The target is a bacterial KTSC domain-containing protein: MTDWVYVRSSAIRKVGYESASQRMYIDFNDSDPYYEFYGVPESVFKEFVNADSVGRYYHDYIKDQYDC

The starting design is an 83-residue minibinder: SNESEGERRERLRMARRLLEEARRLVSEYKAARAAGSGEESSTVANSVKAQAMATEDRLFNYLLDDEADVLVVLAKGIKDADS

Predicted starting complex, target first:
Amino acid sequence: MTDWVYVRSSAIRKVGYESASQRMYIDFNDSDPYYEFYGVPESVFKEFVNADSVGRYYHDYIKDQYDC
Amino acid sequence: SNESEGERRERLRMARRLLEEARRLVSEYKAARAAGSGEESSTVANSVKAQAMATEDRLFNYLLDDEADVLVVLAKGIKDADS
């Protein structure tokens, strides 16, 4: 079951998470199919969607850490 | 923030320059990947990708928190070319 959270971002519409598989999905605004990230701890997902700047969190902690 | 008008103008000038360069490099990377898998083409593509990533990291230093979403867009452009 994928848990989807809408975020405040001009680049990202919503972020999905599957705790059983530790898969995270990013659905980008105005864009193609969402991207999948693997091995993402639930705590990281929660920090990401609750970050003061989703874009900065993505840059600092997501973009190079959990690539598919 | 306590940013003066002059400081803001200079920061945005630098950010605009770096953003333009990053967009160009992402576009060049996409073209290099589309050109094929020859050894020289792969070397060029990898060099352009590295330059795009380095430019993106420099751009980060000139962006406020509410301006940082452009970095997500640039990173997505690179991932699109990788696939």
């Amino acid at each position: 079951m994928t848990d989807w959270v809408y975020v405040r971002s001009s680049a990202i519409r919503k972020v999905g998470y599957e705790s059983a598989s530790q898969r995270m999905y990013i659905d980008f605004n105005d864009s193609d199919p969402y991207y999948e990230f693997y091995g993402v701890p639930e705590s990281v997902f929660k920090e990401f969607v609750n970050a003061d700047s989703v874009g900065r969190y993505y840059h600092d902690y997501i973009k190079d850490q959990y690539d598919c | 923030s306590n940013e003066s008008e002059g400081e803001r103008r200079e920061r945005l000038r630098m950010a605009r320059r770096l953003l333009e360069e990053a967009r160009r490099l992402v576009s060049e990377y996409k073209a290099a990947r589309a050109a094929g898998s020859g050894e020289e083409s792969s070397t060029v593509a990898n060099s352009v990708k590295a330059q795009a990533m380095a430019t993106e990291d420099r751009l980060f230093n000139y962006l406020l928190d509410d301006e940082a979403d452009v970095l997500v867009v640039l990173a997505k452009g690179i991932k699109d070319a990788d696939s």

The site combines a target helix bearing G55, R56, Y58 and H59, a loop running from S9 to I12, and the strand aromatics F28, Y35 and F37. Helix 3 of the binder lies across all three regions, while helix 2 meets the target helix. Every structure and every verdict on binding here comes from computation, not measurement. Each variant is compared with its parent sequence, the best design up to that point.

## Variant 1: E56I

Binder E56, in helix 2, only grazes target H59 and K63. Should E56I be made, recognition of the target is predicted to improve greatly.

Isoleucine merely brushes target H59. Nearby, binder F60 gains contact with target D60, while binder D65 and A68 stop packing against target R56. These shifts do not readily explain so large a gain, although an uncharged side chain may be easier to shield from water at the interface's edge. E56I is carried forward.

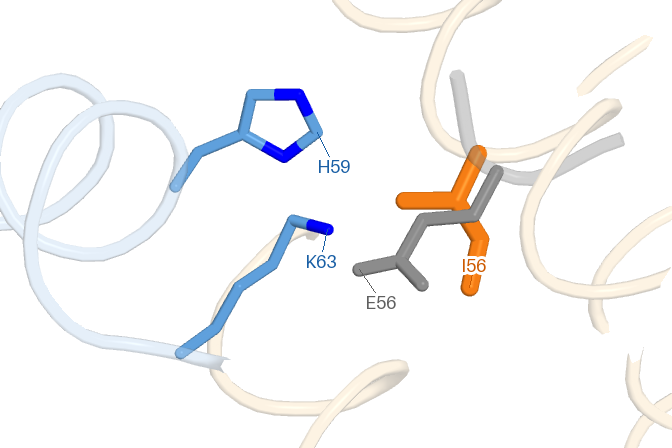
E56I near target H59 and K63, with the old side chain in gray, the new one in orange and target residues in blue. The close-ups each come from a single predicted structure, whose polar contacts are dashed; the text follows the consensus of the predictions, so the two can differ.

## Variant 2: D69N

Binder D69, in helix 3, hydrogen-bonds to target S9 and the backbone of S10 and G55. Owing to D69N, the complex is expected to weaken sharply.

No reliable bound arrangement emerges. Asparagine keeps the size of aspartate but loses the charge and trades an acceptor for a donor, which probably suits this cluster of hydroxyl and backbone groups poorly.

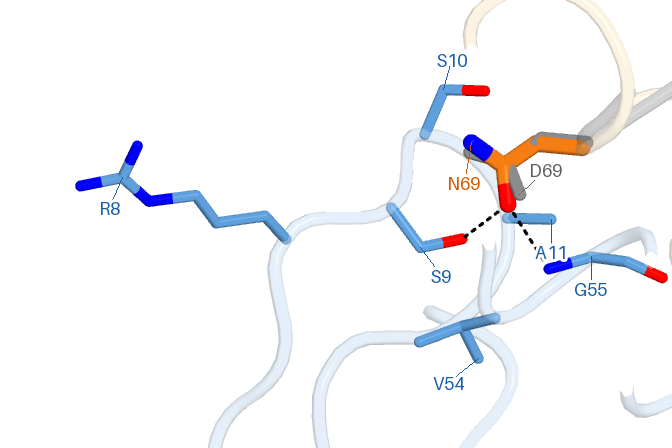
D69N among target S9, S10, A11 and G55.

## Variant 3: D57Q

Binder D57, in helix 2, hydrogen-bonds to target H59. The D57Q variant shows much poorer predicted binding.

The binder cannot be placed with confidence. Glutamine is longer and neutral, so a short, negatively charged side chain may matter here.

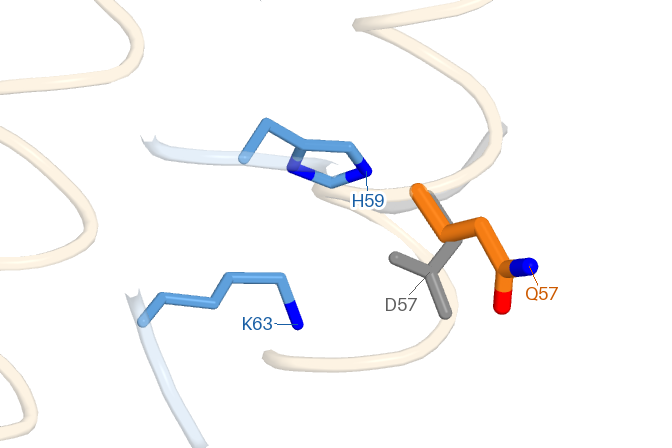
D57Q, laid onto the parent's pose, beside target H59 and K63.

## Variant 4: D65T

Binder D65, early in helix 3, forms a salt bridge with target R56 and rests against target S53, with which it shares a backbone hydrogen bond. Were the binder to take on D65T, the expected result would be a large loss of binding.

The model settles on no dependable complex. Threonine cannot form the salt bridge, a likely cause.

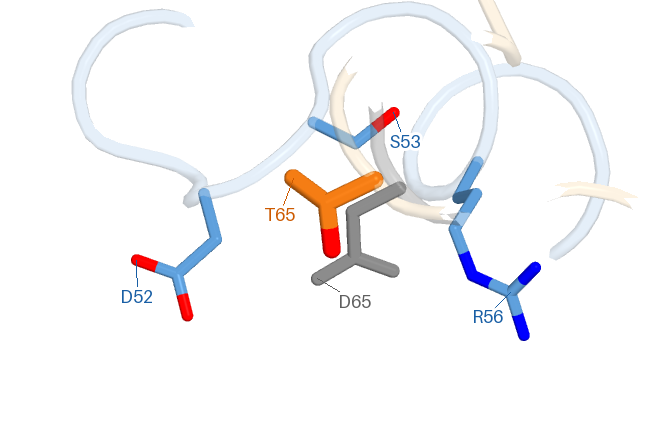
D65T beside target D52, S53 and R56.

## Variant 5: A75M

Binder A75, in helix 3, scarcely reaches target Y58. Once A75M is made, the binder is predicted to grip the target more loosely than the parent sequence does.

Methionine lies against target Y58 and K63, and binder D65 and A68 regain their packing with target R56. Added contact therefore need not help; confining a long, flexible side chain may cost more than it returns.

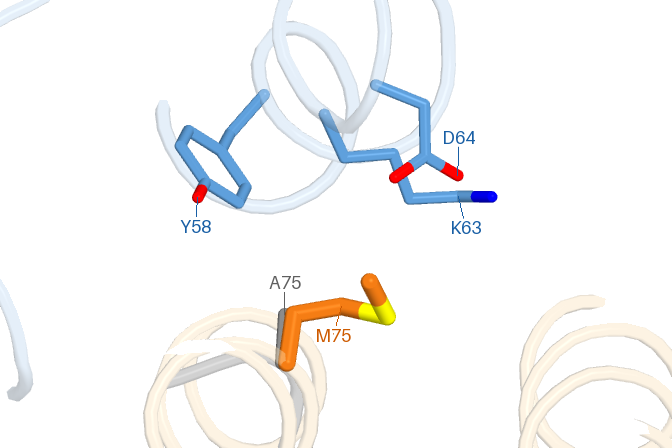
A75M beside target Y58, K63 and D64.

## Variant 6: D57G

The parent sequence still has D57 and its hydrogen bond to target H59. Should D57G be made, modelled recognition of the target deteriorates.

Glycine makes no lasting contact with the target, and the missing carboxylate is again the likely cause. The contacts do not explain why glycine costs less than glutamine.

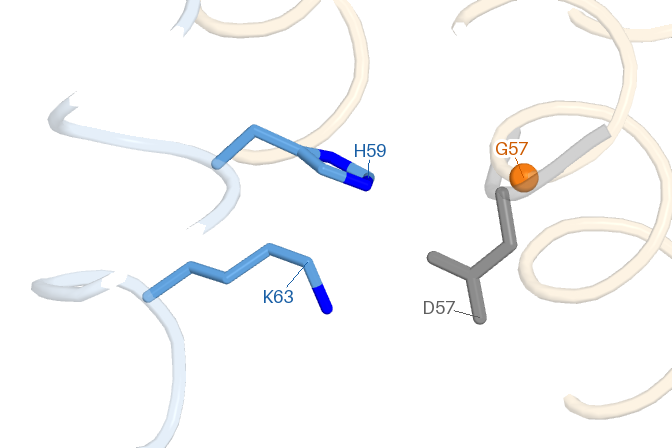
D57G near target H59 and K63.

## Variant 7: L71V

Binder L71, in helix 3, leans on target H59. Owing to L71V, the complex weakens in the prediction.

Valine still touches H59, and neighbouring binder residues add contacts with target A11 and G55. Nothing in these contacts accounts for the decline.

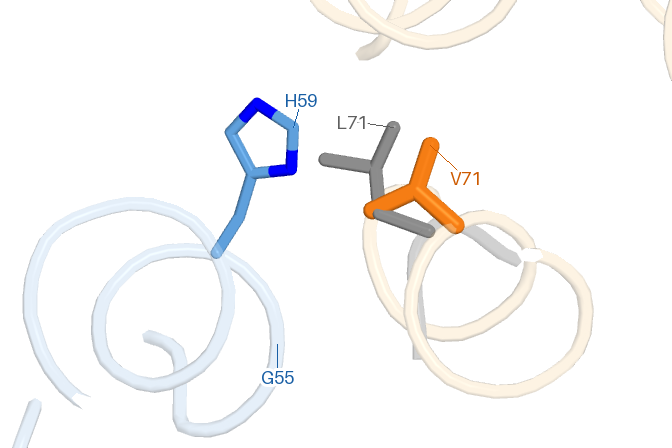
L71V beside target G55 and H59.

## Variant 8: A68D

Binder A68, in helix 3, sits against target G55. The A68D variant shows far poorer computed binding.

No convincing complex is found. Alanine facing glycine lets two helices approach closely, probably leaving little room for a larger group, especially a charged one that must shed water.

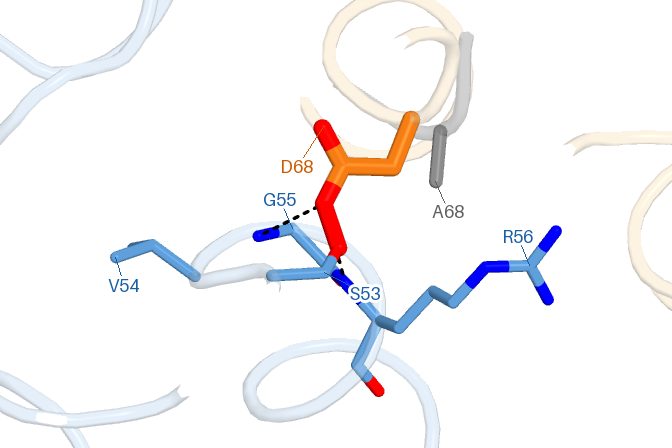
A68D facing target S53, V54, G55 and R56.

## Variant 9: K79L

Binder K79, in helix 3, lies against target Y35 and F37 and forms a salt bridge with target D67. Were the binder to take on K79L, the predicted result would be a large improvement in binding.

Leucine gives up the salt bridge, keeps both aromatic contacts and adds target C68. Binder M53 now reaches target K63. Target D32 loses both its salt bridge with binder K76 and its unfavorable proximity to binder D80. The aromatic patch seems to prefer a wholly nonpolar partner. K79L joins E56I in the parent sequence.

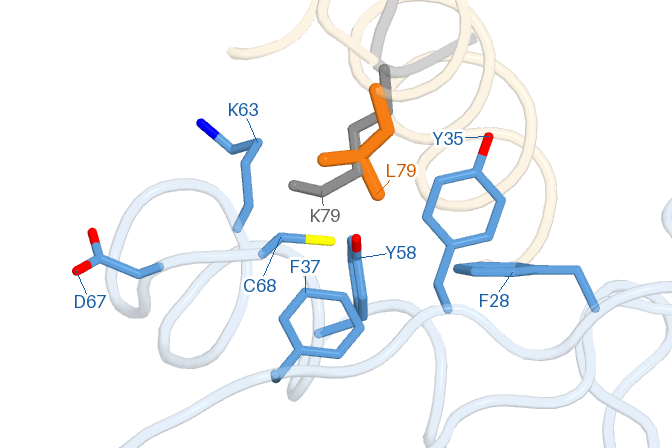
K79L among target F28, Y35, F37, D67 and C68.

## Variant 10: D57Q

In the new parent sequence, D57 forms a salt bridge with target K63 as well as hydrogen-bonding to target H59. Once D57Q is made, the binder is expected to hold the target far more loosely.

Glutamine keeps the hydrogen bond, and binder D69 gains one to target S10, but the salt bridge is gone. This points to charge as an important part of what D57 supplies.

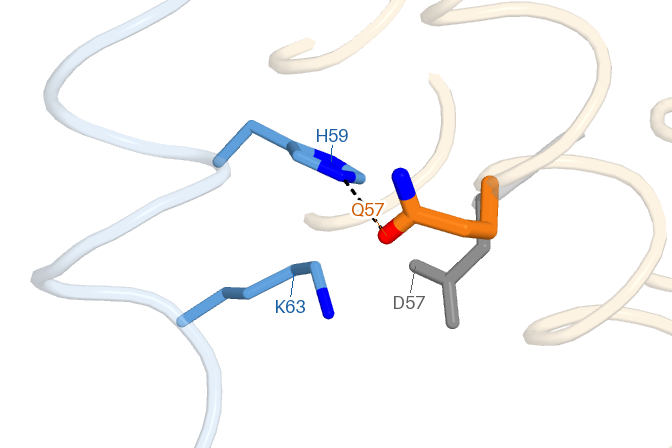
D57Q beside target H59 and K63.

## Variant 11: L63F

Binder L63, in the loop between helices 2 and 3, makes a backbone hydrogen bond to target R56. Should L63F be made, recognition is predicted to deteriorate severely.

That bond survives, and some new contacts form with target R56 and A11. However, binder D69 loses its bond to the target G55 backbone, and binder M53 and F60 part from target K63 and D60, respectively. The bulky ring may shift how both helices sit.

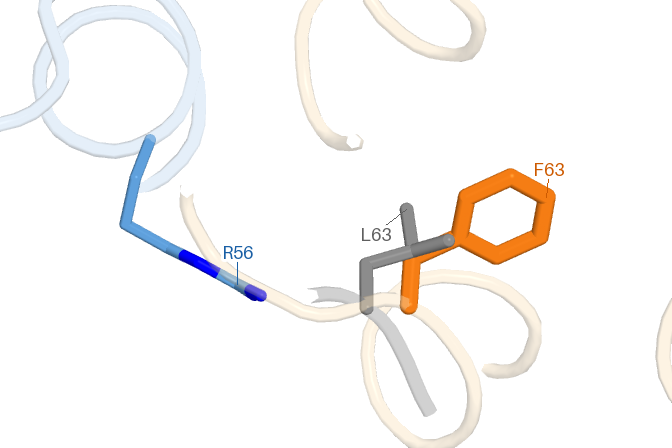
L63F beside target R56.

## Variant 12: D80E

Binder D80, late in helix 3, hydrogen-bonds to target Y35. Owing to D80E, the modelled complex weakens greatly.

Glutamate only skims Y35, and a new bond from binder D69 to target S10 does not compensate. The charge is unchanged, so the extra methylene probably carries the carboxylate out of position.

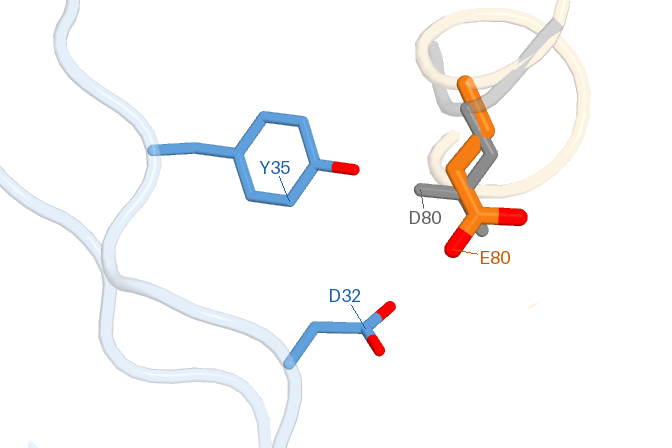
D80E near target D32 and Y35.

## Variant 13: S83N

Binder S83, the C-terminal residue, has only marginal contact with target Y35. The S83N variant shows essentially unchanged predicted binding.

Asparagine settles against Y35, while binder L79 loses contact with target F37. The changes may cancel, or the chain end may matter little. The parent sequence keeps serine.

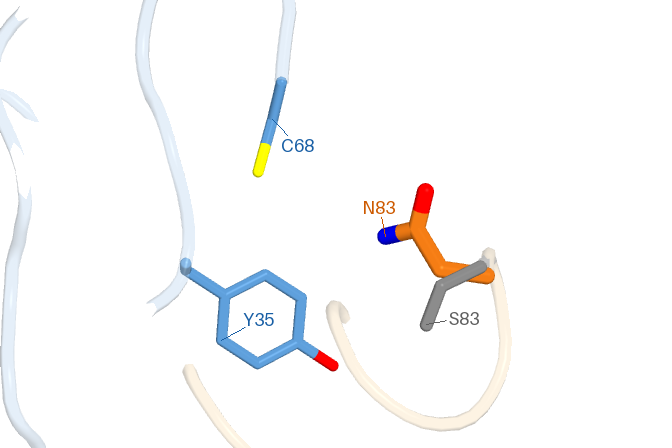
S83N near target Y35 and C68.

## Variant 14: A68H

Binder A68 still presents its methyl group to target G55. Were the binder to take on A68H, the computed result would be a loss of binding.

Histidine touches target G55 and R56, and some contacts appear elsewhere, but hydrogen bonds from binder L63 to target R56 and from binder D69 to target G55 disappear. As with aspartate, the larger side chain probably disturbs a close fit.

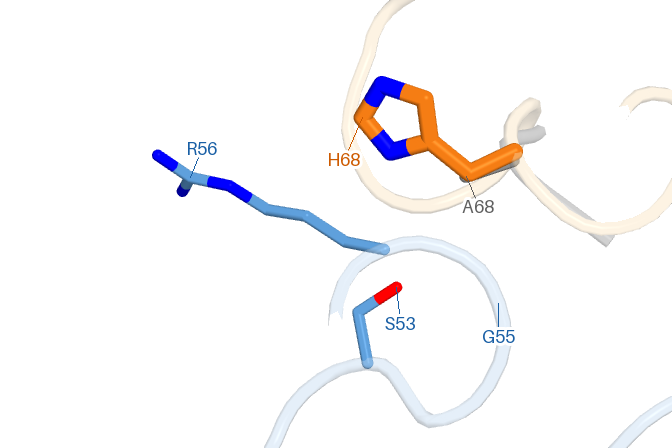
A68H facing target S53, G55 and R56.

## Variant 15: F60A

Binder F60, in helix 2, lies across target R56, H59 and D60. Once F60A is made, the binder is predicted to grip the target more tightly than the parent sequence does.

Alanine retains contact with H59 and makes a backbone hydrogen bond to R56. Binder M53 reaches target D64, and binder D69 adds contacts with target S10 and A11. Removing the ring may let the binder seat more closely. F60A is carried forward.

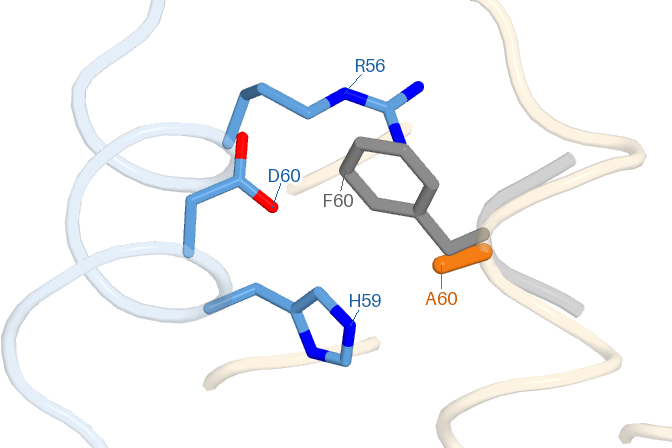
F60A beside target R56, H59 and D60.

## Variant 16: L71T

Binder L71 continues to rest on target H59. Should L71T be made, recognition is expected to continue largely unaltered.

Threonine only brushes target G55 and H59, suggesting that packing here is dispensable in this parent. Valine fared worse, but in an earlier background, so the two are not directly comparable. Leucine stays.

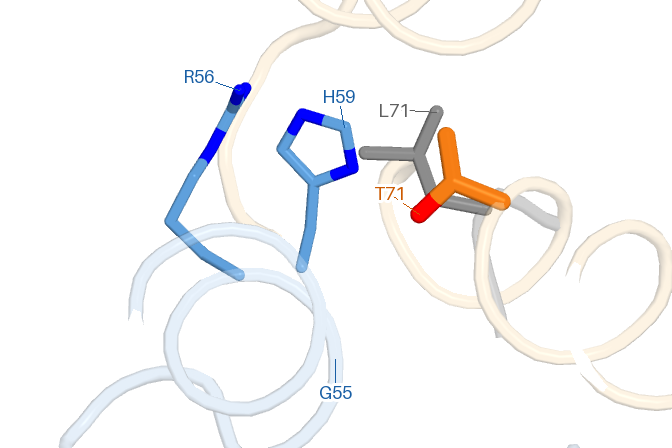
L71T near target G55, R56 and H59.

## Variant 17: D65M

Binder D65 retains its contacts with target S53 and its salt bridge with target R56. Owing to D65M, the complex is predicted to weaken drastically.

No trustworthy placement results. Methionine and threonine differ in shape and polarity but both lack charge, which implicates the lost salt bridge.

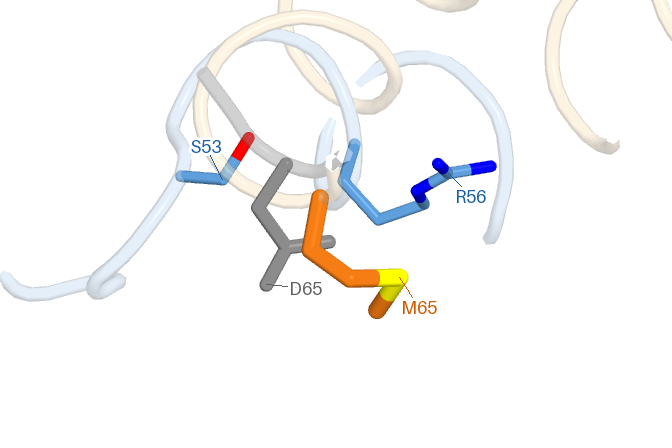
D65M, laid onto the parent's pose, beside target S53 and R56.

## Variant 18: D69T

Binder D69 now hydrogen-bonds to target S9 and S10 and to the backbone of S10 and G55, and also touches A11. The D69T variant shows much poorer modelled binding.

Threonine rests against target S10 and A11 but makes none of those bonds, and binder A68 loses contact with target G55. Together with D69N, this suggests that the network needs a carboxylate.

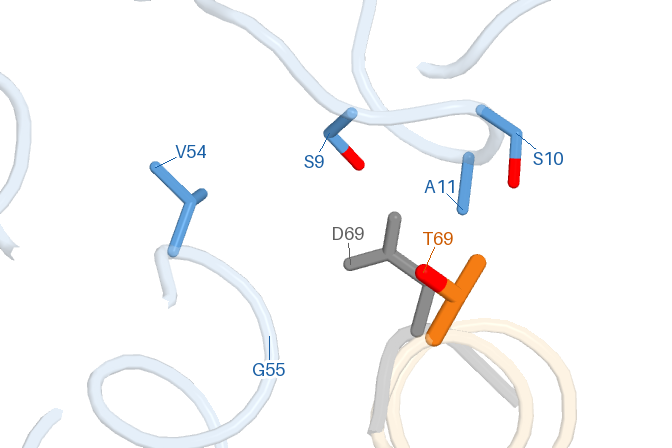
D69T among target S9, S10, A11 and G55.

## The resulting design

The best design carries E56I, F60A and K79L, and is predicted to bind far better than the start: SNESEGERRERLRMARRLLEEARRLVSEYKAARAAGSGEESSTVANSVKAQAMATIDRLANYLLDDEADVLVVLAKGILDADS

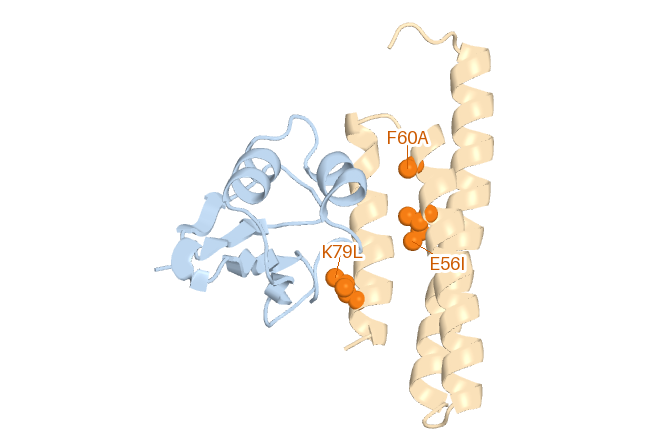
The whole final complex, with the target in pale blue, the binder in pale orange and the side chains of E56I, F60A and K79L as orange spheres.

## What the target wants from a binder

The predictions favor aspartate at four binder positions: D57 beside target H59 and K63, D65 beside target R56, D69 at the target's S9–S10 loop and G55 backbone, and D80 beside target Y35. Every neutral replacement tried at the first three lowers predicted binding, as does even glutamate at position 80.

They also favor nonpolar side chains of suitable size: leucine at binder position 79 on the aromatic patch, isoleucine over glutamate at 56, and alanine at 60 and 68, against the target helix. Binder V72 sits centrally among target A11, I12, F28, G55 and Y58, although no variant tests it.

The changes to avoid, by these predictions, are removing or lengthening those aspartates, adding bulk at binder positions 63, 68 or 75, and placing valine at 71. Extra contacts seem to count for less than a close fit that preserves the hydrogen bonds and charges of the aspartates.